# Fitting a minibinder to RecX

How does a small protein grip a surface where charged and oily groups sit side by side? This site on the regulatory protein RecX, from Gammaproteobacteria, mixes arginines and lysines with acidic, aliphatic and aromatic side chains. Covering nonpolar groups is generally favorable, but stripping water from a charge is costly unless it finds a partner.

Target sequence: MDADLKSIKDVCLRLLARREHSRLELKNKLLSRGFDKDRIGRVLDNLVEQDWLSDSRFAECYARQRIEKGFGPNRIDYELRQLGIENFDLQEIVTETAGSWLNVLLEVYRKKYRQEDAITLSEWSKRSRFLLQRGFSGGMIAVLPEHLNIKINQALTFMDGKALKNK

Starting binder, 83 residues: SALEELEELQKILLKGFSAEDLEELIKIRRKLMVAMAKGKSARKLQKELRQEYRDVPAEARKKVPDGGDDDDDDDDDDDWRRQ

Predicted structure:
């Protein structure tokens, strides 16, 4: 193995000893260190062939960690895509961990907000934006008040019937 | 910061390892991750919570500076969704 290939492999093994990485993540770290792109590709192909590097193992580990931290599917899909992984099925992972995305969402909500019988529409909008940023869909967020027995101040929503009919 | 110092110490400790040693460490880490993923700790937590009612997630979250950049969940939340 030439000296550059050995150096690239050594960096990769040290990174992989700490945690799983995606192929794209390793490639970018190696490029930032000034290694040659073609030599990087040859080392990474070899590491995949020997099963030291696996995008599917990385994606599984990453998804489990993000679900545990309370992130929803839209955000995890986006993050995996930025790491070079587009087709990862999150449904199996969420089922094995939290049981459902609704369970993840309920836990995030209960950790951040106290139990309340009623909140204003303005407060609900603020909480909805936070949960959207966490990667939960609007449809999933919309069923939260029912599951939590929270009344949203409907007087303002009712007087603006157009906003009520939109959701 | 303390997180950067711990990351640097980890790099130093791994510098002394041969490629064969690193490969063995990778194998050990993967076996641990598989055991954790099969729910050894998660299912144990569920059973303990069912049995006793609990404090475990809070206890497990006491921060020691480990892995250096674990605070990335704070960074991820705030900065990533900015308009």
């Amino acid at each position: 193995m030439d000296a550059d290939l050995k150096s690239i492999k050594d960096v990769c093994l040290r990174l992989l000893a700490r945690r799983e990485h995606s192929r794209l993540e390793l490639k970018n770290k190696l490029l930032s260190r000034g290694f040659d792109k073609d030599r990087i590709g040859r080392v990474l192909d070899n590491l995949v062939e020997q099963d030291w590097l696996s995008d599917s193992r990385f994606a599984e580990c990453y998804a489990r960690q993000r679900i545990e931290k309370g992130f929803g599917p839209n955000r995890i899909d986006y993050e995996l895509r930025q790491l070079g992984i587009e087709n990862f099925d999150l449904q199996e992972i969420v089922t094995e961990t939290a049981g459902s995305w609704l369970n993840v969402l309920l836990e995030v909500y209960r950790k951040k907000y106290r139990q309340e019988d009623a909140i204003t529409l303005s407060e609900w909008s603020k909480r909805s934006r936070f949960l959207l940023q966490r990667g939960f869909s609007g449809g999933m967020i919309a069923v939260l008040p029912e599951h939590l027995n929270i009344k949203i101040n409907q007087a303002l929503t009712f007087m603006d019937g157009k906003a009520l009919k939109n959701k | 910061s303390a997180l950067e110092e711990l990351e640097e110490l980890q790099k130093i400790l791994l510098k002394g390892f041969s490629a064969e040693d690193l490969e063995e460490l990778i194998k050990i880490r993967r076996k641990l991750m598989v055991a954790m993923a099969k729910g050894k700790s998660a299912r144990k937590l569920q059973k303990e919570l069912r049995q006793e009612y609990r404090d475990v997630p809070a206890e497990a979250r006491k921060k020691v500076p480990d892995g250096g950049d674990d605070d990335d969940d704070d960074d991820d939340d705030d900065d990533w969704r900015r308009q």

All structures and outcomes here are computed, not measured. Each trial modifies the reference, meaning the best design so far. Residues belong to the binder unless marked as the target's.

## Trial 1: L22S, D72M, D73Y

Q: The starting design has no reliable placement on RecX, so its contacts are unknown. What happens when Leu22 in helix 2 becomes serine, and two loop aspartates become methionine and tyrosine?

A: The variant scores below the reference. It also lacks a reliable placement, so contacts offer no explanation.

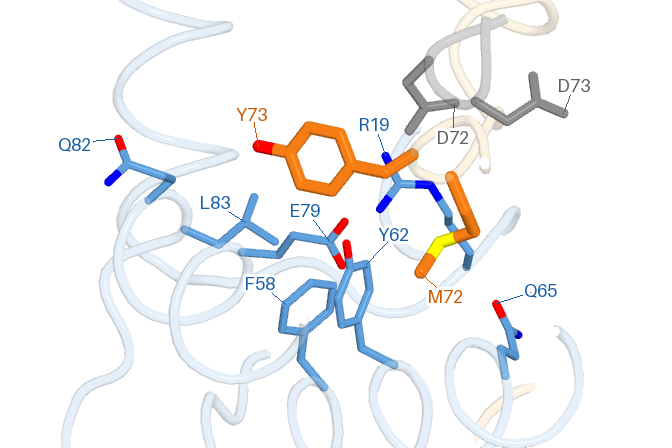
D73Y and D72M near target Phe58, Tyr62 and Gln65, with the old binder overlaid on the new pose, old side chains gray, new ones orange and target residues blue. Only one of the repeated predictions is pictured each time, with dashes for its possible hydrogen bonds; the description keeps to bonds found in a majority of the models.

## Trial 2: Q83N

Q: Does shortening the terminal Gln83 by one carbon matter?

A: The result is essentially unchanged, and the reference stays. The amide is preserved and the placement remains uncertain.

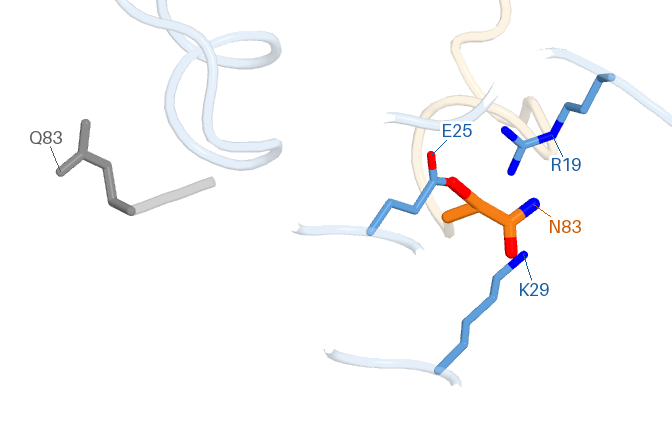
Q83N overlaid in the new pose, with target Arg19, Glu25 and Lys29.

## Trial 3: R61L

Q: What if Arg61 in helix 3 trades its charge for leucine's hydrocarbon?

A: The design scores about level and is not kept. Leu61 makes no lasting contact with RecX.

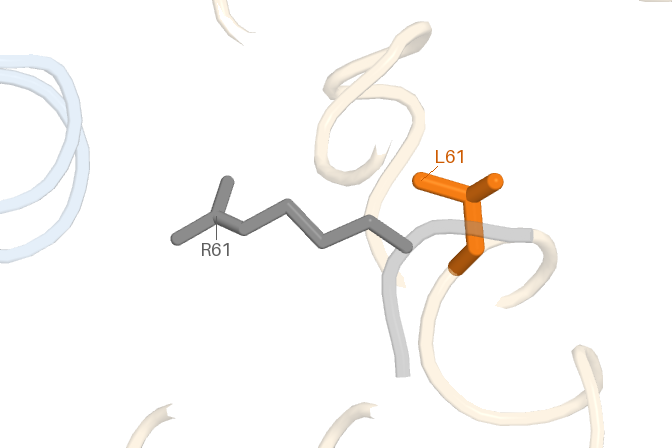
R61L overlaid in the new pose, with no target residue close enough to draw.

## Trial 4: L14H, A37L, D77P

Q: How do histidine and proline fare at loop residues Leu14 and Asp77, with leucine replacing Ala37 in helix 2?

A: By the model, binding is less likely. Without a trustworthy pose, the cause stays open.

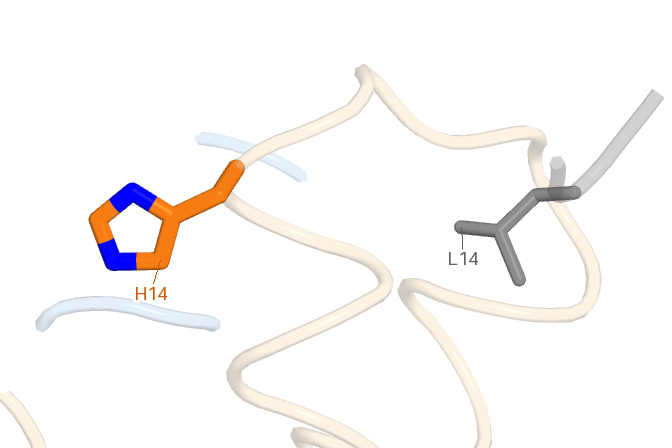
L14H overlaid in the new pose, with no target residue in drawing range.

## Trial 5: K15Y, K27Y, D77K

Q: What follows when Lys15 in a loop and Lys27 in helix 2 become tyrosines, while Asp77 reverses its charge?

A: This combination scores below the starting design. Neither has a settled pose to explain the difference.

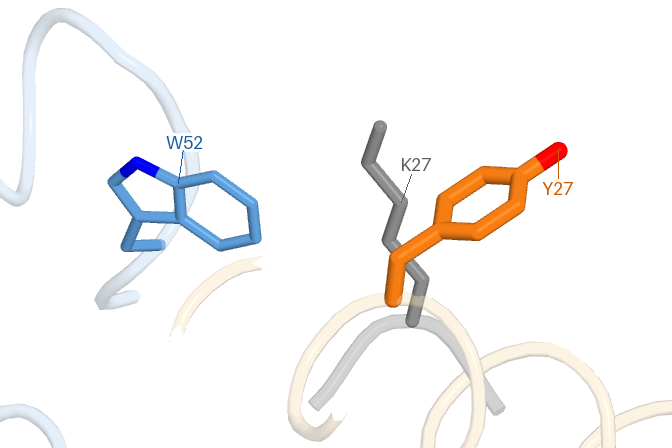
K27Y with target Trp52.

## Trial 6: M33D

Q: Met33 is a flexible, nonpolar residue in helix 2 with no established partner. What does a short, acidic replacement do?

A: The modelled interface improves greatly, and this becomes the reference. The binder now has a defined pose, with helix 2 against RecX. Yet Asp33 lies near target Glu20, a like charge, so its contacts do not explain the gain. One possibility is that it helps position Arg29 and Arg30, about a helical turn away.

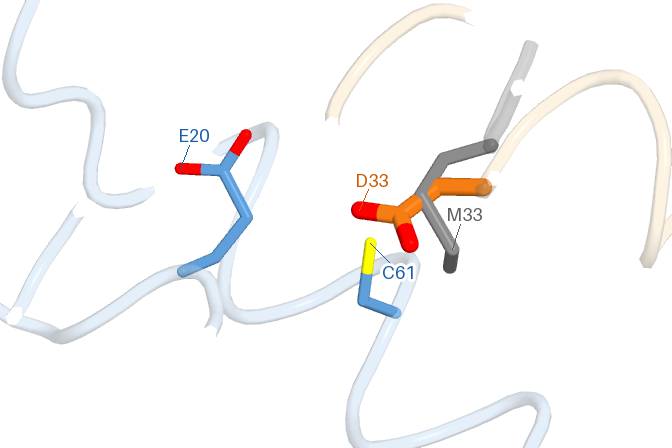
M33D with target Glu20 and Cys61.

## Trial 7: R29A

Q: Arg29 in helix 2 hydrogen-bonds to the backbone of target Leu16, lies along target Arg18, Arg19 and Glu20, and forms a salt bridge with that glutamate. What if it is trimmed to alanine?

A: The variant scores far below the reference, and the defined pose disappears. This lone replacement suggests that arginine's reach, charge and hydrogen bonding anchor the helix.

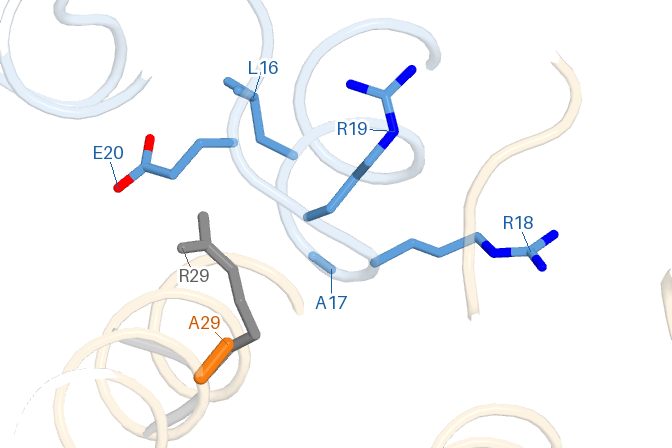
R29A with target Leu16 through Glu20.

## Trial 8: R29E, R30K, R81N

Q: Arg29 pairs with target Glu20. Arg30 engages target Asp51 through both backbone and charge, while loop residue Arg81 has no regular partner. How do glutamate, lysine and asparagine compare, respectively?

A: The modelled interface deteriorates sharply, leaving no dependable pose. Repulsion between Glu29 and target Glu20 is plausible, though the other replacements may contribute.

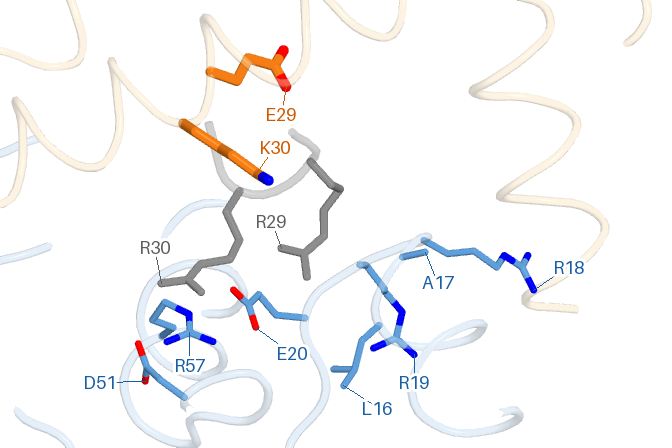
R29E and R30K laid onto the earlier pose, with target Leu16, Glu20, Asp51 and Arg57.

## Trial 9: E23Q, R43L, D66A

Q: Glu23 in helix 2 forms a salt bridge with target Lys9 and rests against target Leu13 and Trp52. Arg43 in helix 3 and Asp66 in a loop lack persistent contacts. What does neutralizing all three do?

A: The design scores above the reference, and all three replacements carry forward. Gln23 loses the salt bridge but keeps the packing. In the shifted pose, Leu14 and Lys15 settle against target Arg14, although Leu14 loses a backbone hydrogen bond there. Arg30 trades its salt bridge for a hydrogen bond to target Trp52's backbone. The added packing may help, but no single replacement can be credited.

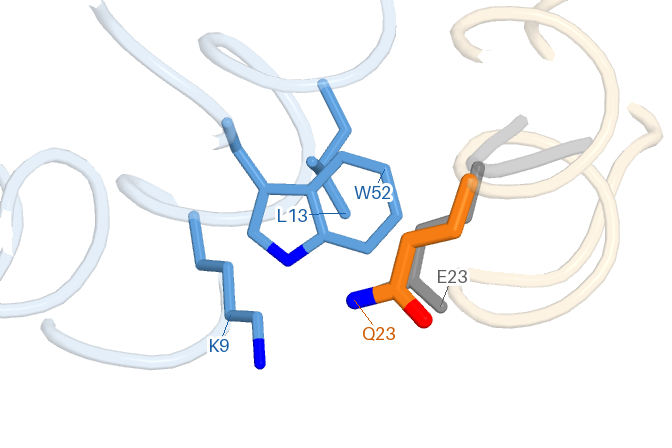
E23Q with target Lys9, Leu13 and Trp52.

## Trial 10: K27W, K40R, W80F

Q: Lys27 leans on target Trp52. In the loops, Lys40 pairs with target Glu68, and Trp80 nestles among target Arg19, Phe58, Cys61, Tyr62 and Gln65. What comes of tryptophan, arginine and phenylalanine at these positions?

A: Binding becomes much less likely, by the model. The pose moves, and Arg40 keeps the salt bridge, but neither Trp27 nor Phe80 holds onto RecX. Losing both sets of contacts probably contributes.

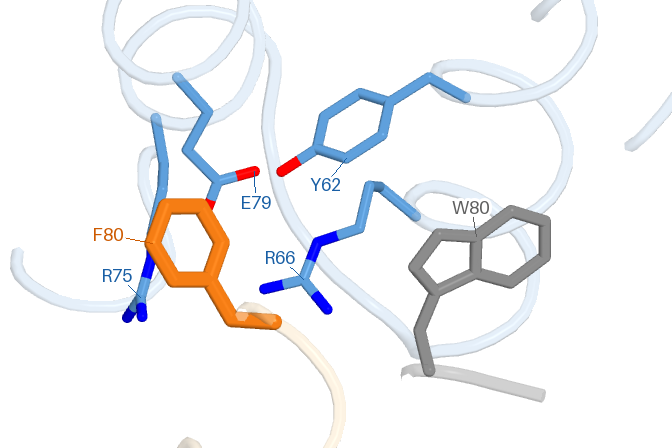
W80F overlaid in the new pose, with target Tyr62, Arg66, Arg75 and Glu79.

## Trial 11: K15Q, R29S, D71M

Q: Lys15 contacts target Arg14, Arg29 links target Leu16 and Glu20, and loop residue Asp71 grazes target Lys69. What if they become glutamine, serine and methionine?

A: The result falls far below the reference. The binder shifts, Gln15 only brushes target Arg14, Ser29 scarcely reaches target Ala17, and Met71 finds no stable partner. Given R29A, the missing arginine is the leading suspect.

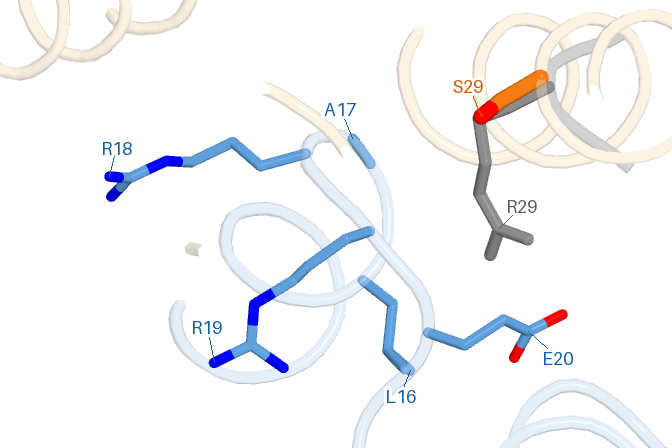
R29S with target Leu16 through Glu20.

## Trial 12: R29I, D71Q, W80Y

Q: Suppose isoleucine replaces Arg29 beside target Glu20, glutamine replaces Asp71 near target Lys69, and tyrosine replaces Trp80 on the target's aromatic patch. How does the design respond?

A: The modelled interface deteriorates severely. In an altered pose, Tyr80 retains tryptophan's packing partners, Gln71 is disengaged, and Ile29 meets only target Ala17. Nonpolar bulk seems a poor substitute for arginine's polar bonds, though its effect is not isolated.

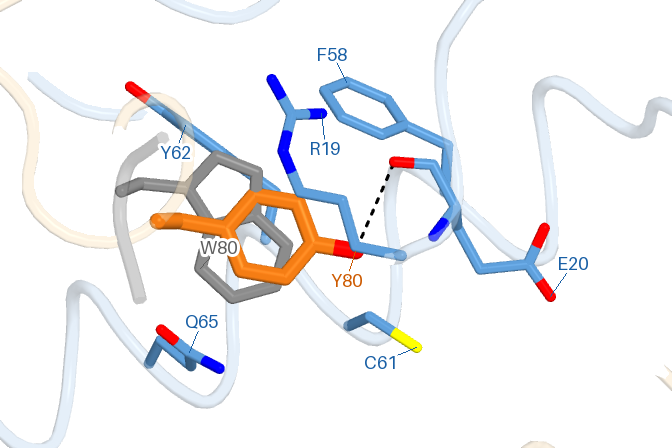
W80Y with target Arg19, Phe58, Cys61, Tyr62 and Gln65.

## Trial 13: R82F

Q: Arg82, in the tail, has no consistent contact. Does an aromatic ring change anything?

A: Predicted binding is about the same, so the reference stands. The pose shifts, but Phe82 is likewise unengaged, which may explain the indifference.

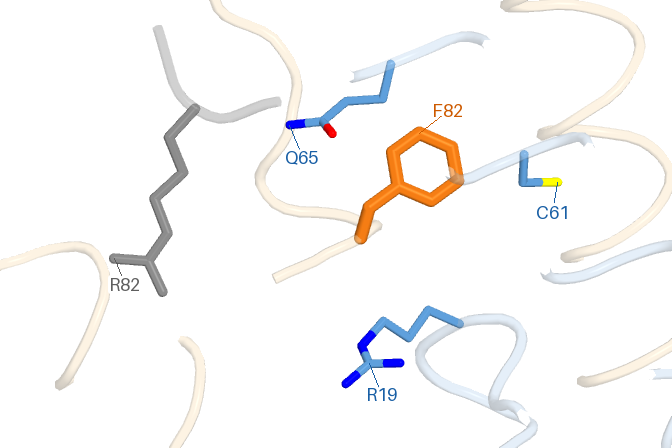
R82F overlaid in the new pose, with target Arg19, Cys61 and Gln65.

## Trial 14: E7Y, K27W, R30Y

Q: Glu7 in helix 1 skims target Arg18, Lys27 touches target Trp52, and Arg30 hydrogen-bonds to the backbone of target Asp51 and Trp52. What if all three become aromatic?

A: The variant scores far below the reference and cannot be placed reliably. The rings may crowd target Trp52, and tyrosine is unlikely to reproduce Arg30's bonds.

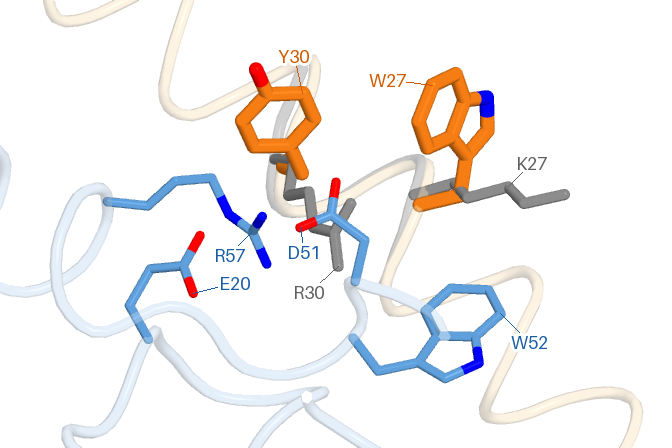
R30Y and K27W with target Asp51, Trp52 and Arg57.

## Trial 15: L22Y, R30K, D69Y

Q: Leu22 sits against target Leu13 and Arg14, and loop residue Asp69 lightly touches target Lys112. What if both become tyrosine, while lysine replaces Arg30 beside target Asp51 and Trp52?

A: By the model, this design is far less likely to bind, and its pose is unresolved. Lysine keeps the charge but lacks arginine's forked hydrogen-bonding group, and Tyr22 may be too bulky. Either could be responsible.

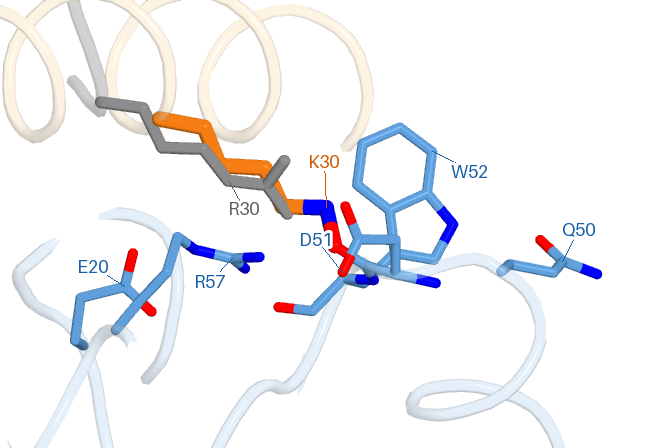
R30K with target Asp51, Trp52 and Arg57.

## Trial 16: K40P, P57A, R82F

Q: Lys40 forms a salt bridge with target Glu68, while Pro57 in helix 3 and Arg82 have no lasting partners. What do proline, alanine and phenylalanine do together?

A: The modelled interface improves markedly, and all three enter the reference. Pro40 and Ala57 make no regular contact, and Phe82 just grazes target Lys69. The binder repositions: the backbones of Gln10 and Ile12 hydrogen-bond to target Arg18, Lys11 no longer sits near that like charge, and Asp33 meets target Cys61.

R82F alone makes little difference, so the others may act through shape, with proline stiffening the loop and alanine regularizing the helix. Their separate effects are untested.

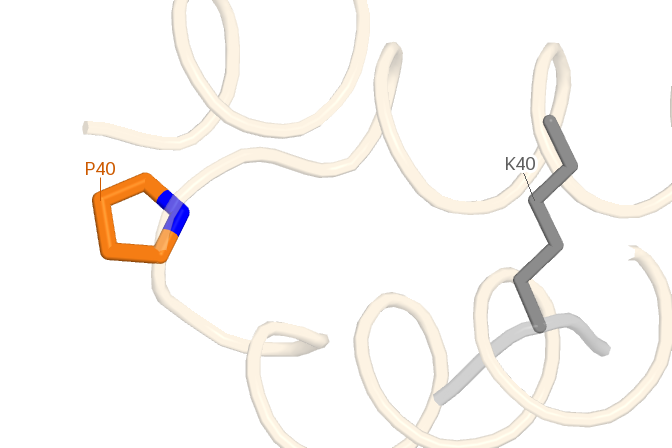
K40P overlaid in the new pose, with no target residue near enough to show.

## Trial 17: A19E, D73P, D77A

Q: Ala19 in helix 2 brushes target Leu13. In the acidic loop, Asp73 grazes target Arg14 and Asp77 is unengaged. What happens with glutamate, proline and alanine in their places?

A: The design scores level with the reference and is not adopted. Glu19 pairs with target Lys9 and contacts target Leu13, which Gln23 releases. Pro73 and Ala77 lack stable partners. The new salt bridge may merely repay the cost of displacing water.

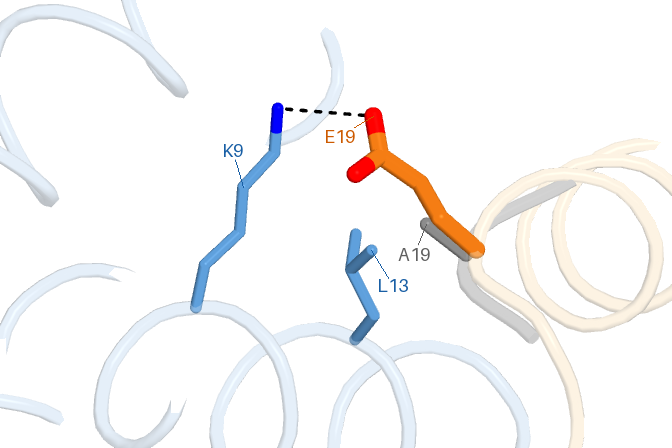
A19E with target Lys9 and Leu13.

## Trial 18: A2S, Q23M, R81L

Q: Ala2 in helix 1 has no regular partner, and Gln23 touches target Leu13 and Trp52. Arg81 now bonds to target Arg18's backbone and lies against target Arg19 and Gln65. How do serine, methionine and leucine compare?

A: The modelled interface holds about even, and the reference remains. Ser2 stays unengaged, Met23 keeps the same neighbors, and Leu81 moves to target Leu83. Gains elsewhere, including a salt bridge from Glu7 to target Lys69, may offset the lost contacts.

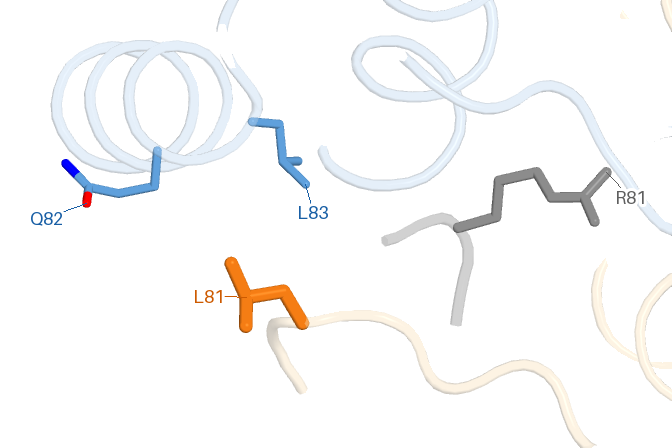
R81L overlaid in the new pose, with target Gln82 and Leu83.

## The final design

The best design comes from trial 16 and carries E23Q, M33D, K40P, R43L, P57A, D66A and R82F. It scores far above the start, with a confidently predicted interface.

Final sequence: SALEELEELQKILLKGFSAEDLQELIKIRRKLDVAMAKGPSALKLQKELRQEYRDVAAEARKKVPAGGDDDDDDDDDDDWRFQ

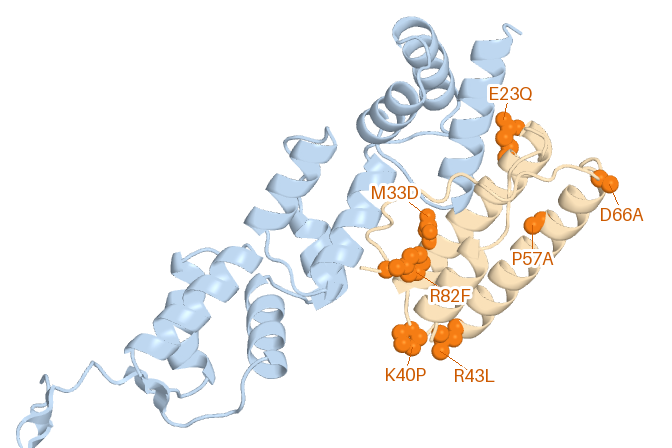
The final complex, with RecX pale blue, the binder pale orange and side chains that differ from the start as orange spheres.

## What RecX wants from a binder

The predictions favor a helix presenting Arg29 to target Glu20 and the backbone of target Leu16, with aspartate rather than methionine at position 33. Single replacements support both choices. Arg30, facing target Asp51, also appears important, although it changes only alongside other residues.

Nonpolar Leu22 and Ile26 cover the patch around target Leu13, and position 23 appears to accept glutamine or methionine beside target Trp52. Leu14 rests on target Arg14 and Arg18, while Asp74 pairs with target Arg14 and Arg33. A large aromatic residue, Trp80, covers target Phe58, Cys61 and Tyr62. Away from the contacts, the predictions favor the combination containing Pro40 and Ala57.

They argue against making position 29 small, nonpolar or acidic, and suggest caution with bulky rings at 22, 27 and 30. Salt bridges to target Lys9 and Glu68 appear dispensable, so a new charge pair is not enough reason to expect tighter binding.